Target, a DUF4873 domain-containing protein from Pseudonocardia: MTADDEGYRGPATLVVAGETIDVEVLLDARHEPFDGRLHWSGRVRACRRLGELLGTRGGPAEIRTPGHAAVGTLSEPDPWNRFRITGTGPPPFGLDGPPPPETD

Starting nanobody, numbered sequentially along the chain: QVQLVESGGGLVQAGGSLRLSCAASGYSIDDYNLGWFRQAPGKEREGVAAMVRADGSLLYADSVKGRFTISRDKGKNTVYLQMDSLKPEDTATYYCAAAREDSRYPSDEQWGQGTQVTVSS

Co-folded model of the target and the binder:
Amino acid sequence: MTADDEGYRGPATLVVAGETIDVEVLLDARHEPFDGRLHWSGRVRACRRLGELLGTRGGPAEIRTPGHAAVGTLSEPDPWNRFRITGTGPPPFGLDGPPPPETD
Amino acid sequence: QVQLVESGGGLVQAGGSLRLSCAASGYSIDDYNLGWFRQAPGKEREGVAAMVRADGSLLYADSVKGRFTISRDKGKNTVYLQMDSLKPEDTATYYCAAAREDSRYPSDEQWGQGTQVTVSS
Repeated sequence: MTADDEGYRGPATLVVAGETIDVEVLLDARHEPFDGRLHWSGRVRACRRLGELLGTRGGPAEIRTPGHAAVGTLSEPDPWNRFRITGTGPPPFGLDGPPPPETD
Repeated sequence: QVQLVESGGGLVQAGGSLRLSCAASGYSIDDYNLGWFRQAPGKEREGVAAMVRADGSLLYADSVKGRFTISRDKGKNTVYLQMDSLKPEDTATYYCAAAREDSRYPSDEQWGQGTQVTVSS
């Protein structure tokens, strides 16, 4: 079992609480040794509409990128309305995509 | 090494104004989410104003909308909070914060040491 730098940075569409919202995301995926499945997670960049819709609550959401979709769970946001999203199984992005850019 | 230093606090009469400054050293504030927070004795820290890096939007607590304005000066690497029409309820220690836009999670916020604002009735 190995965790690799598999990731996606770019546009996505969230379907949550009956609304469809365009966002930008930074996602990655890794195999977890305990269940042998892919786990994917990341951050939804700040989005006013998403913050207004959800406030401080999280919940289930479908996330779509070009050619891919998955269901995940949004976590409570930080003070800048940046939500986290997590899920298991096939991620909502291609696994041979470019890695996320480094921060510095 | 990276530091945020607040200044501009003080004692002011109700209805007055103050401008808080938060000077950053060690990095450019242009790359960060920026915000002002406050904490009164015995209360939880609360967000006051934020400048969101991703889209440039400004967020304000309902209790300060129309009275407070967050801004920045890139050339001075400084973020400001203009506080007008101050009320005794605004009395608190005010902190600035900066958080990387592209950082992984968690604990990506940098905080200043705070500056006291006291509004007398």

All structures and effects below are model-based predictions, not experimental measurements.

## Variant 1

With Val52Leu/Arg104Ala in place, the binder was predicted to bind worse. In the template, the best design so far, CDR2 Val52 lay against target Trp80 and CDR3 Arg104 against target Leu26. The variant could not be placed reliably, and the two effects could not be separated here.

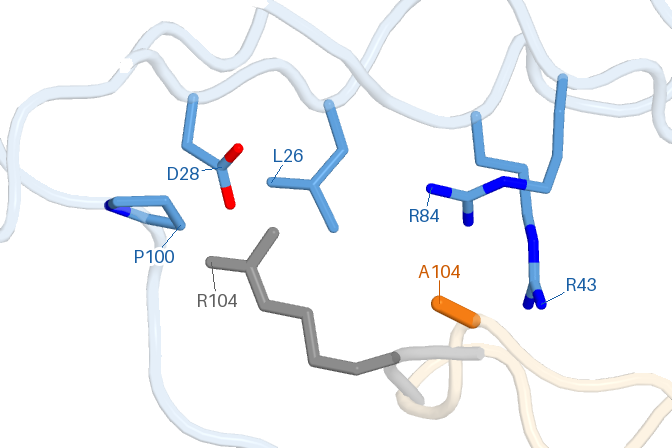
Arg104Ala overlaid on the template's pose near target Leu26, Asp28 and Arg43, with the old side chain gray, the new one orange and target residues blue. In every panel, a dashed line is a polar contact in that particular model; only those that persist from model to model count as bonds in the text.

## Variant 2

Under Ala99Leu, the modelled interaction was essentially unaffected. Both side chains at this CDR3 position met target Trp80. Binder Leu59 gained packing with target Trp80 and Asn81, Glu109 lost its Trp80 contact, and a backbone hydrogen bond to target Arg82 passed from Arg100 to Glu101. These shifts may have cancelled out, and the template was kept.

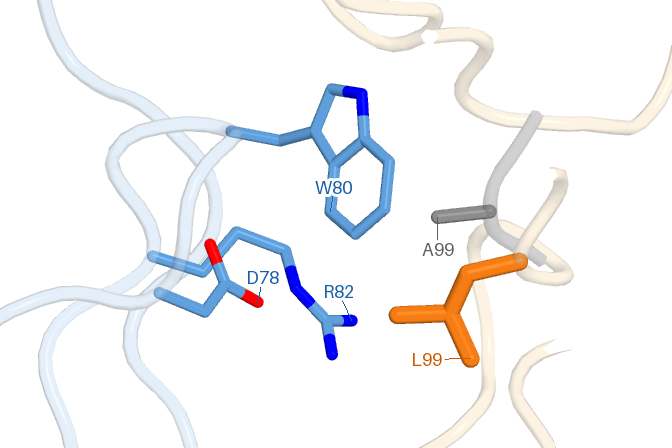
Ala99Leu with target Asp78, Trp80 and Arg82.

## Variant 3

Val52Leu was tried alone; predicted binding dropped. Valine had rested against target Trp80, whereas leucine left the binding mode uncertain. The longer side chain may have crowded the indole ring, and this replacement could have accounted for the first variant's decline.

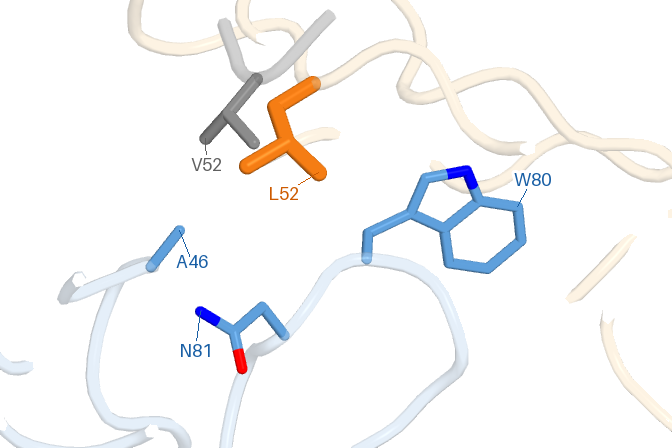
Val52Leu with target Ala46, Trp80 and Asn81.

## Variant 4

With Ala99Arg, the binder was expected to bind less well. Alanine's contact with target Trp80 gave way to an unsettled complex. Since leucine had fitted, the likely problem was a long, positively charged side chain in a nonpolar spot near target Arg82.

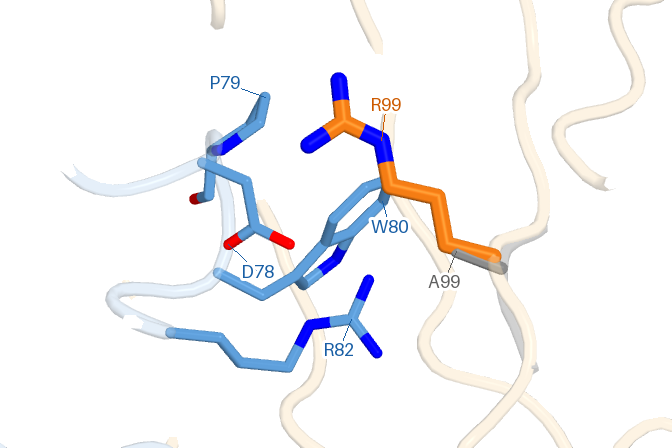
Ala99Arg overlaid on the template's pose near target Asp78, Trp80 and Arg82.

## Variant 5

Under Leu59Ile, the computed interaction stayed about the same. This CDR2 leucine had only grazed target Pro79 and Asn81, while isoleucine reached Trp80. Either hydrophobic shape seemed acceptable, and the template retained leucine.

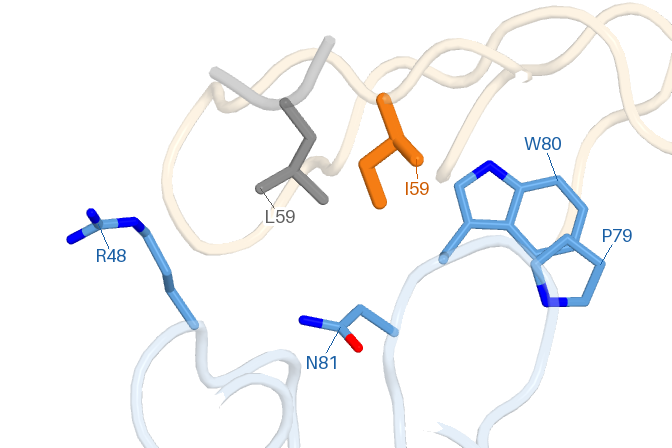
Leu59Ile with target Pro79, Trp80 and Asn81.

## Variant 6

Leu58Thr/Ala99Leu was tried; binding held steady, per the model. CDR2 position 58 made no lasting target contact with either residue, and Leu99 again met target Trp80. Backbone hydrogen bonds to target Arg82 formed from Glu101 and Ser103 instead of Arg100, while Glu109 lost its packing on Trp80. Neither replacement was adopted.

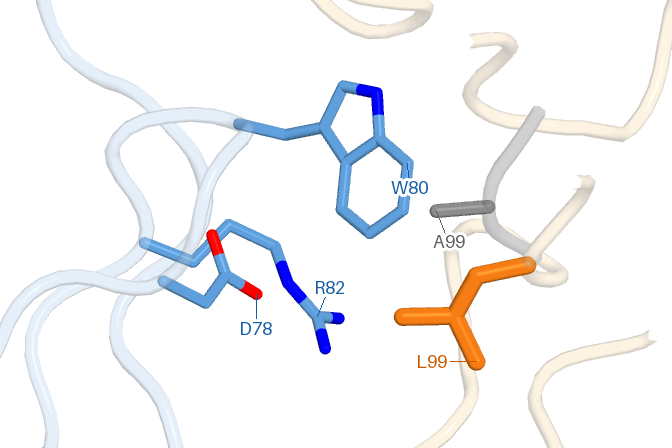
Ala99Leu with target Asp78, Trp80 and Arg82.

## Variant 7

With Ala50Gly, predicted binding was weaker, and no dependable pose emerged. The CDR2 alanine had only brushed target Pro79 and Trp80, so direct contacts explained little. Glycine may have loosened the surface supporting those residues.

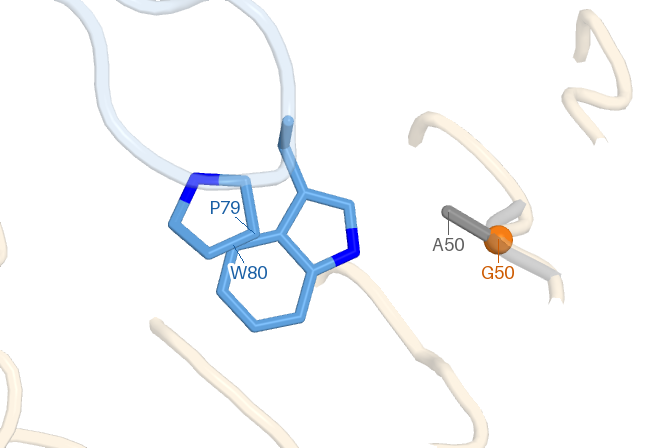
Ala50Gly overlaid on the template's pose near target Pro79 and Trp80.

## Variant 8

Under Ala99Leu/Arg104Ala, the modelled interaction was favoured. Leu99 lay against target Trp80, and Ala104 kept arginine's contact with target Leu26 while adding Gly42 and Arg43. Binder Leu59 gained Trp80 packing as Glu109 lost it, and Ser103 gained a backbone hydrogen bond to target Arg82 as Arg100 lost one.

Ala99Leu alone had been neutral, which pointed to Arg104Ala, at least alongside Leu99. A small, uncharged residue probably let the loop settle closer to the target's strands. This variant became the template.

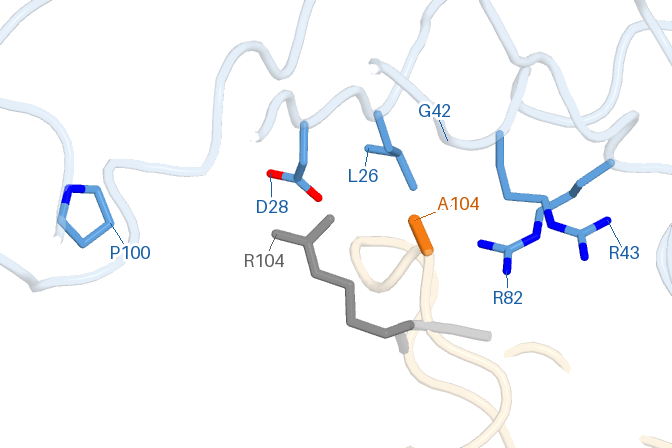
Arg104Ala with target Leu26, Gly42 and Arg43.

## Variant 9

Glu101Ile was tried; predicted binding fell sharply. The CDR3 glutamate had packed against target Arg45, formed a salt bridge with it, and hydrogen-bonded through its backbone to target Arg82. Isoleucine could not supply the charge pairing, a likely reason the model found no reliable pose.

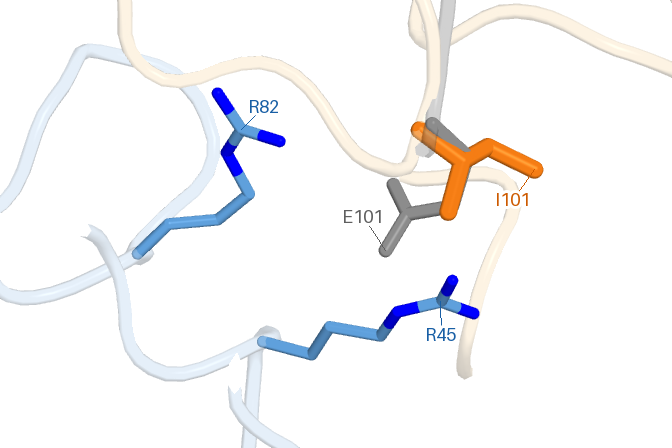
Glu101Ile overlaid on the template's pose near target Arg45 and Arg82.

## Variant 10

With Leu99His/Ala104Lys, the binder was predicted to bind much worse, and its placement became doubtful. Histidine put a polar ring where leucine had met target Trp80. Lysine put length and positive charge where alanine had met target Leu26, Gly42 and Arg43. Either could have been responsible.

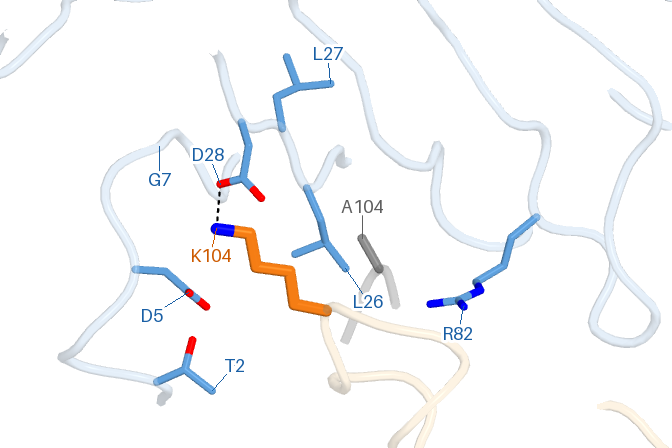
Ala104Lys with target Leu26, Leu27, Asp28 and Arg82.

## Variant 11

Under Asp55Leu/Tyr105Phe, the computed interaction was strongly disfavoured, with no trustworthy pose. CDR2 Asp55 had made no consistent target contact, whereas CDR3 Tyr105 had hydrogen-bonded to target Asp28. Removing the tyrosine hydroxyl was a plausible cause, though an effect of Leu55 on its own loop could not be excluded.

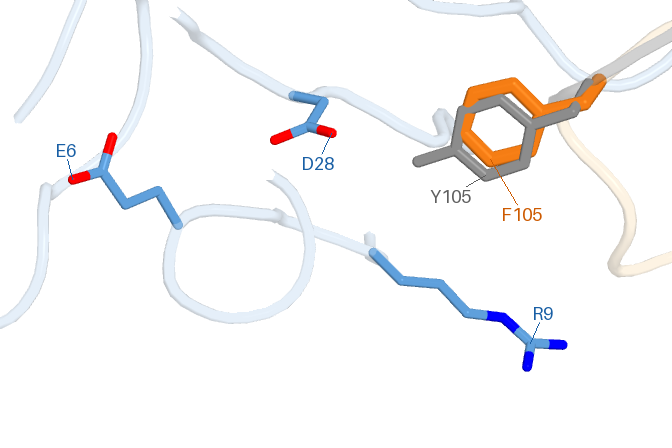
Tyr105Phe with target Glu6, Arg9 and Asp28.

## Variant 12

Gly35Ser was tried; modelled binding dropped steeply, and the complex was poorly defined. This CDR1 glycine had only skimmed target Trp80. Its value may have been the space it left, with even a serine side chain obstructing the indole.

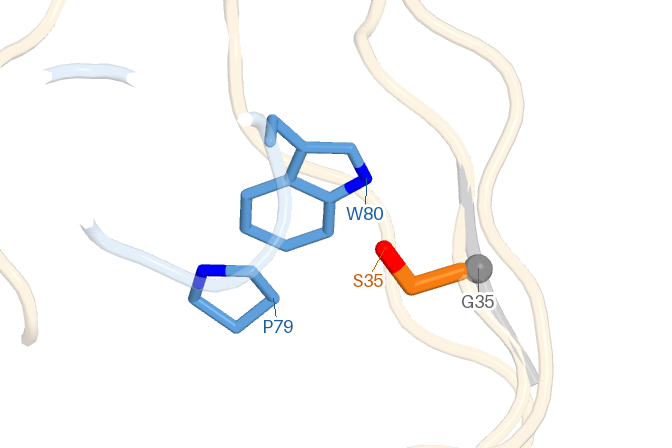
Gly35Ser overlaid on the template's pose near target Pro79 and Trp80.

## Variant 13

With Glu109Ile, the binder was predicted to bind better. The CDR3 glutamate had made only marginal contact with target Trp80, while isoleucine packed against it. A hydrocarbon side chain probably suited the ring better than a carboxylate did. The replacement joined the template.

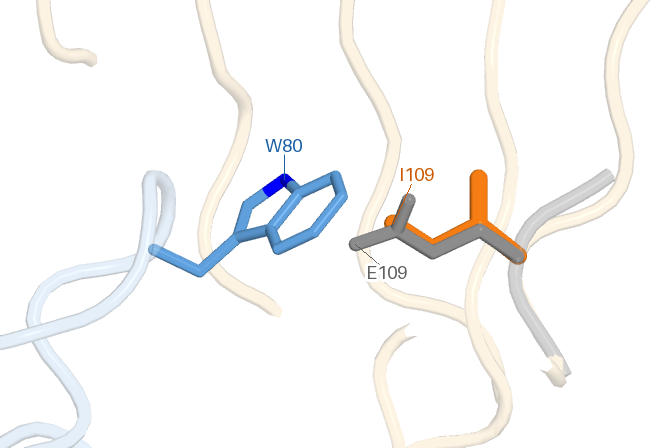
Glu109Ile with target Trp80.

## Variant 14

Under Glu101Ala, the predicted interaction was heavily disfavoured. Glutamate's packing and salt bridge with target Arg45, and its backbone bond to target Arg82, gave way to an uncertain pose. Small alanine and bulky isoleucine had now both fared badly, suggesting that the missing carboxylate mattered more than size.

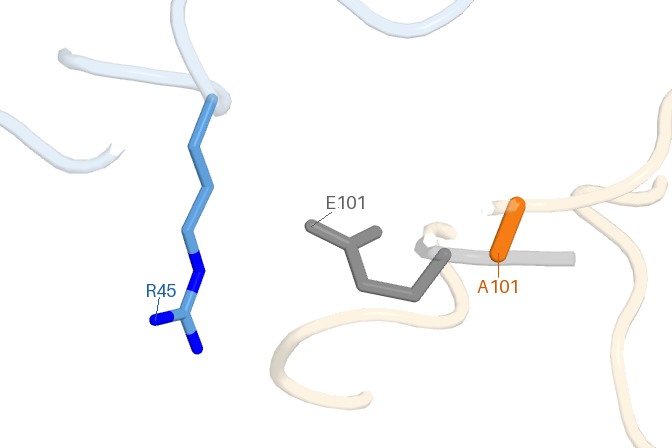
Glu101Ala with target Arg45.

## Variant 15

Ala104Arg was tried; binding declined, per the model. Alanine had sat against target Gly42 and Arg43. The restored arginine met target Leu26, Asp28 and Arg43, hydrogen-bonded to the Leu27 backbone and formed a salt bridge with Asp28. Binder Asp102 also exchanged its backbone hydrogen bond to target Arg9 for a salt bridge.

The richer contacts did not explain the decline. A close fit at Gly42 may have been worth more, and the result supported keeping Ala104.

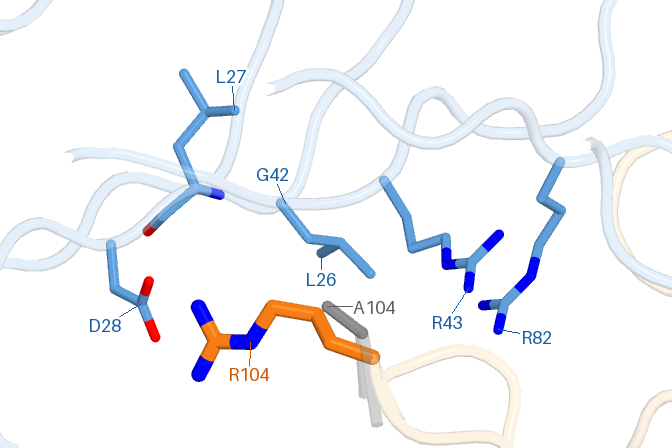
Ala104Arg with target Leu26, Leu27, Asp28, Gly42 and Arg43.

## Variant 16

With Arg100Gly/Glu101Gly, expected binding was far weaker, and the binder had no clear position. Arg100 had been in faint contact with target Arg82, but Glu101 had carried the salt bridge to target Arg45. Losing it could have sufficed, although adjacent glycines may also have made CDR3 too flexible.

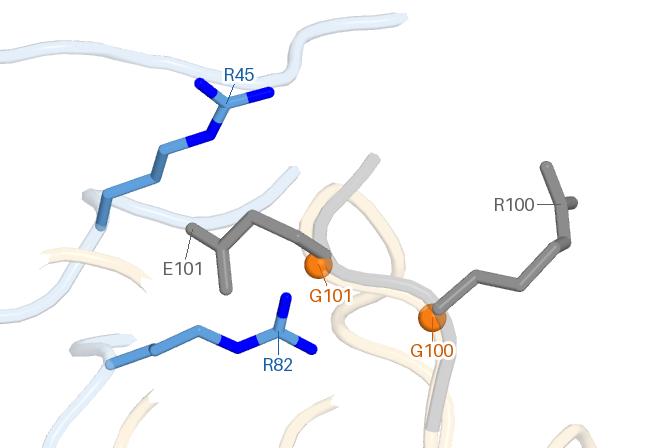
Arg100Gly/Glu101Gly overlaid on the template's pose near target Arg45 and Arg82.

## Variant 17

Under Tyr105Ile, the modelled interaction was disfavoured. Tyrosine's hydrogen bond to target Asp28 disappeared, and isoleucine found no stable contact. Binder Asp102 also lost its backbone bond to target Arg9, suggesting that the tyrosine had helped hold this stretch of CDR3 in place.

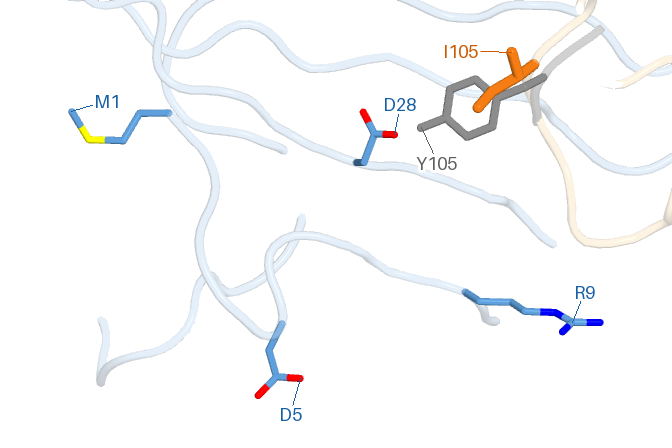
Tyr105Ile with target Arg9 and Asp28.

## Variant 18

Arg100Ile/Tyr105Phe was tried; predicted binding fell substantially. Position 100 still only grazed target Arg82, while Phe105 lost the Asp28 hydrogen bond and made no regular target contact. New salt bridges from Glu101 to target Arg82 and from Asp102 to target Arg45 did not compensate. Every variant lacking the Tyr105 hydroxyl had declined, but Ile100 may have contributed here.

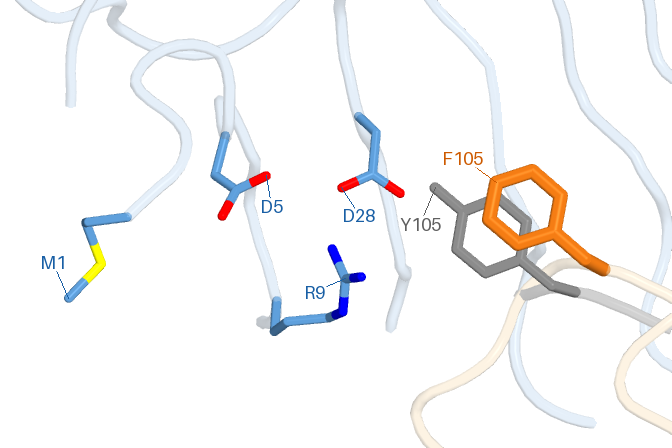
Tyr105Phe with target Arg9 and Asp28.

## Variant 19

With Pro106Leu, the binder was predicted to bind better. The CDR3 proline had lightly touched target Arg43, whereas leucine packed against target Asp78. Its longer reach, or a less constrained backbone, may have outweighed the loss of Glu101's backbone hydrogen bond to target Arg82. The replacement was kept.

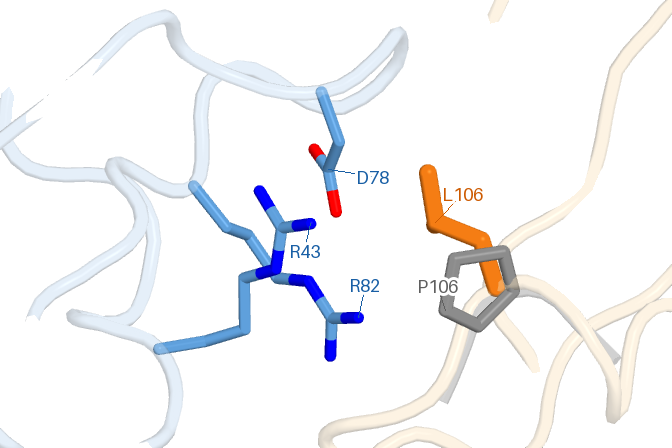
Pro106Leu with target Arg43, Asp78 and Arg82.

## Final design and target preferences

The best design carried Ala99Leu/Arg104Ala/Pro106Leu/Glu109Ile, all in CDR3. It was predicted to bind far better than the starting nanobody, with a confidently modelled interface.

Final sequence: QVQLVESGGGLVQAGGSLRLSCAASGYSIDDYNLGWFRQAPGKEREGVAAMVRADGSLLYADSVKGRFTISRDKGKNTVYLQMDSLKPEDTATYYCAALREDSAYLSDIQWGQGTQVTVSS

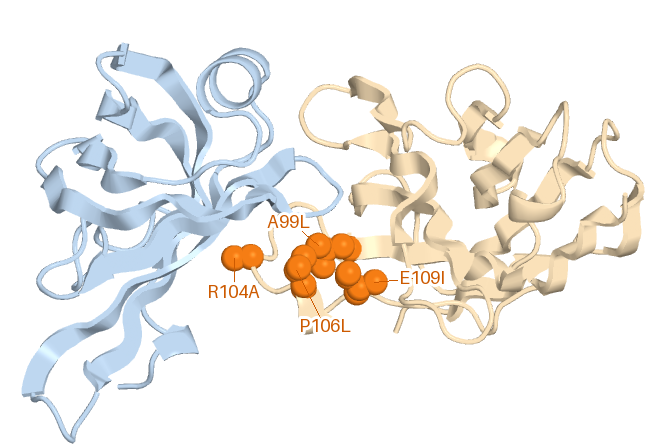
The final complex, with the target pale blue, the binder pale orange and side chains differing from the start as orange spheres.

The predictions favoured a snug, largely nonpolar cradle for the target's loop residue Trp80. It was formed by binder Asn33, framework Phe37, Val52, Leu59, Leu99 and Ile109, with a backbone hydrogen bond from Leu34. Isoleucine suited position 109 better than glutamate, while position 99 accepted alanine or leucine and position 59 leucine or isoleucine. Gly35, Ala50 and Val52 were best left alone, and arginine at 99 was disfavoured.

Along CDR3, the predictions favoured an acidic Glu101 opposite target Arg45 and a hydroxyl-bearing Tyr105 opposite target Asp28, with backbone hydrogen bonds from Asp102 and Ser103 to target Arg9 and Arg82. They also favoured a small alanine at 104 against target Gly42 and Arg43, and leucine at 106 against target Asp78. The changes to avoid were removing the Glu101 charge or the Tyr105 hydroxyl, crowding Trp80, and placing a long basic side chain at 104, even one that added a salt bridge.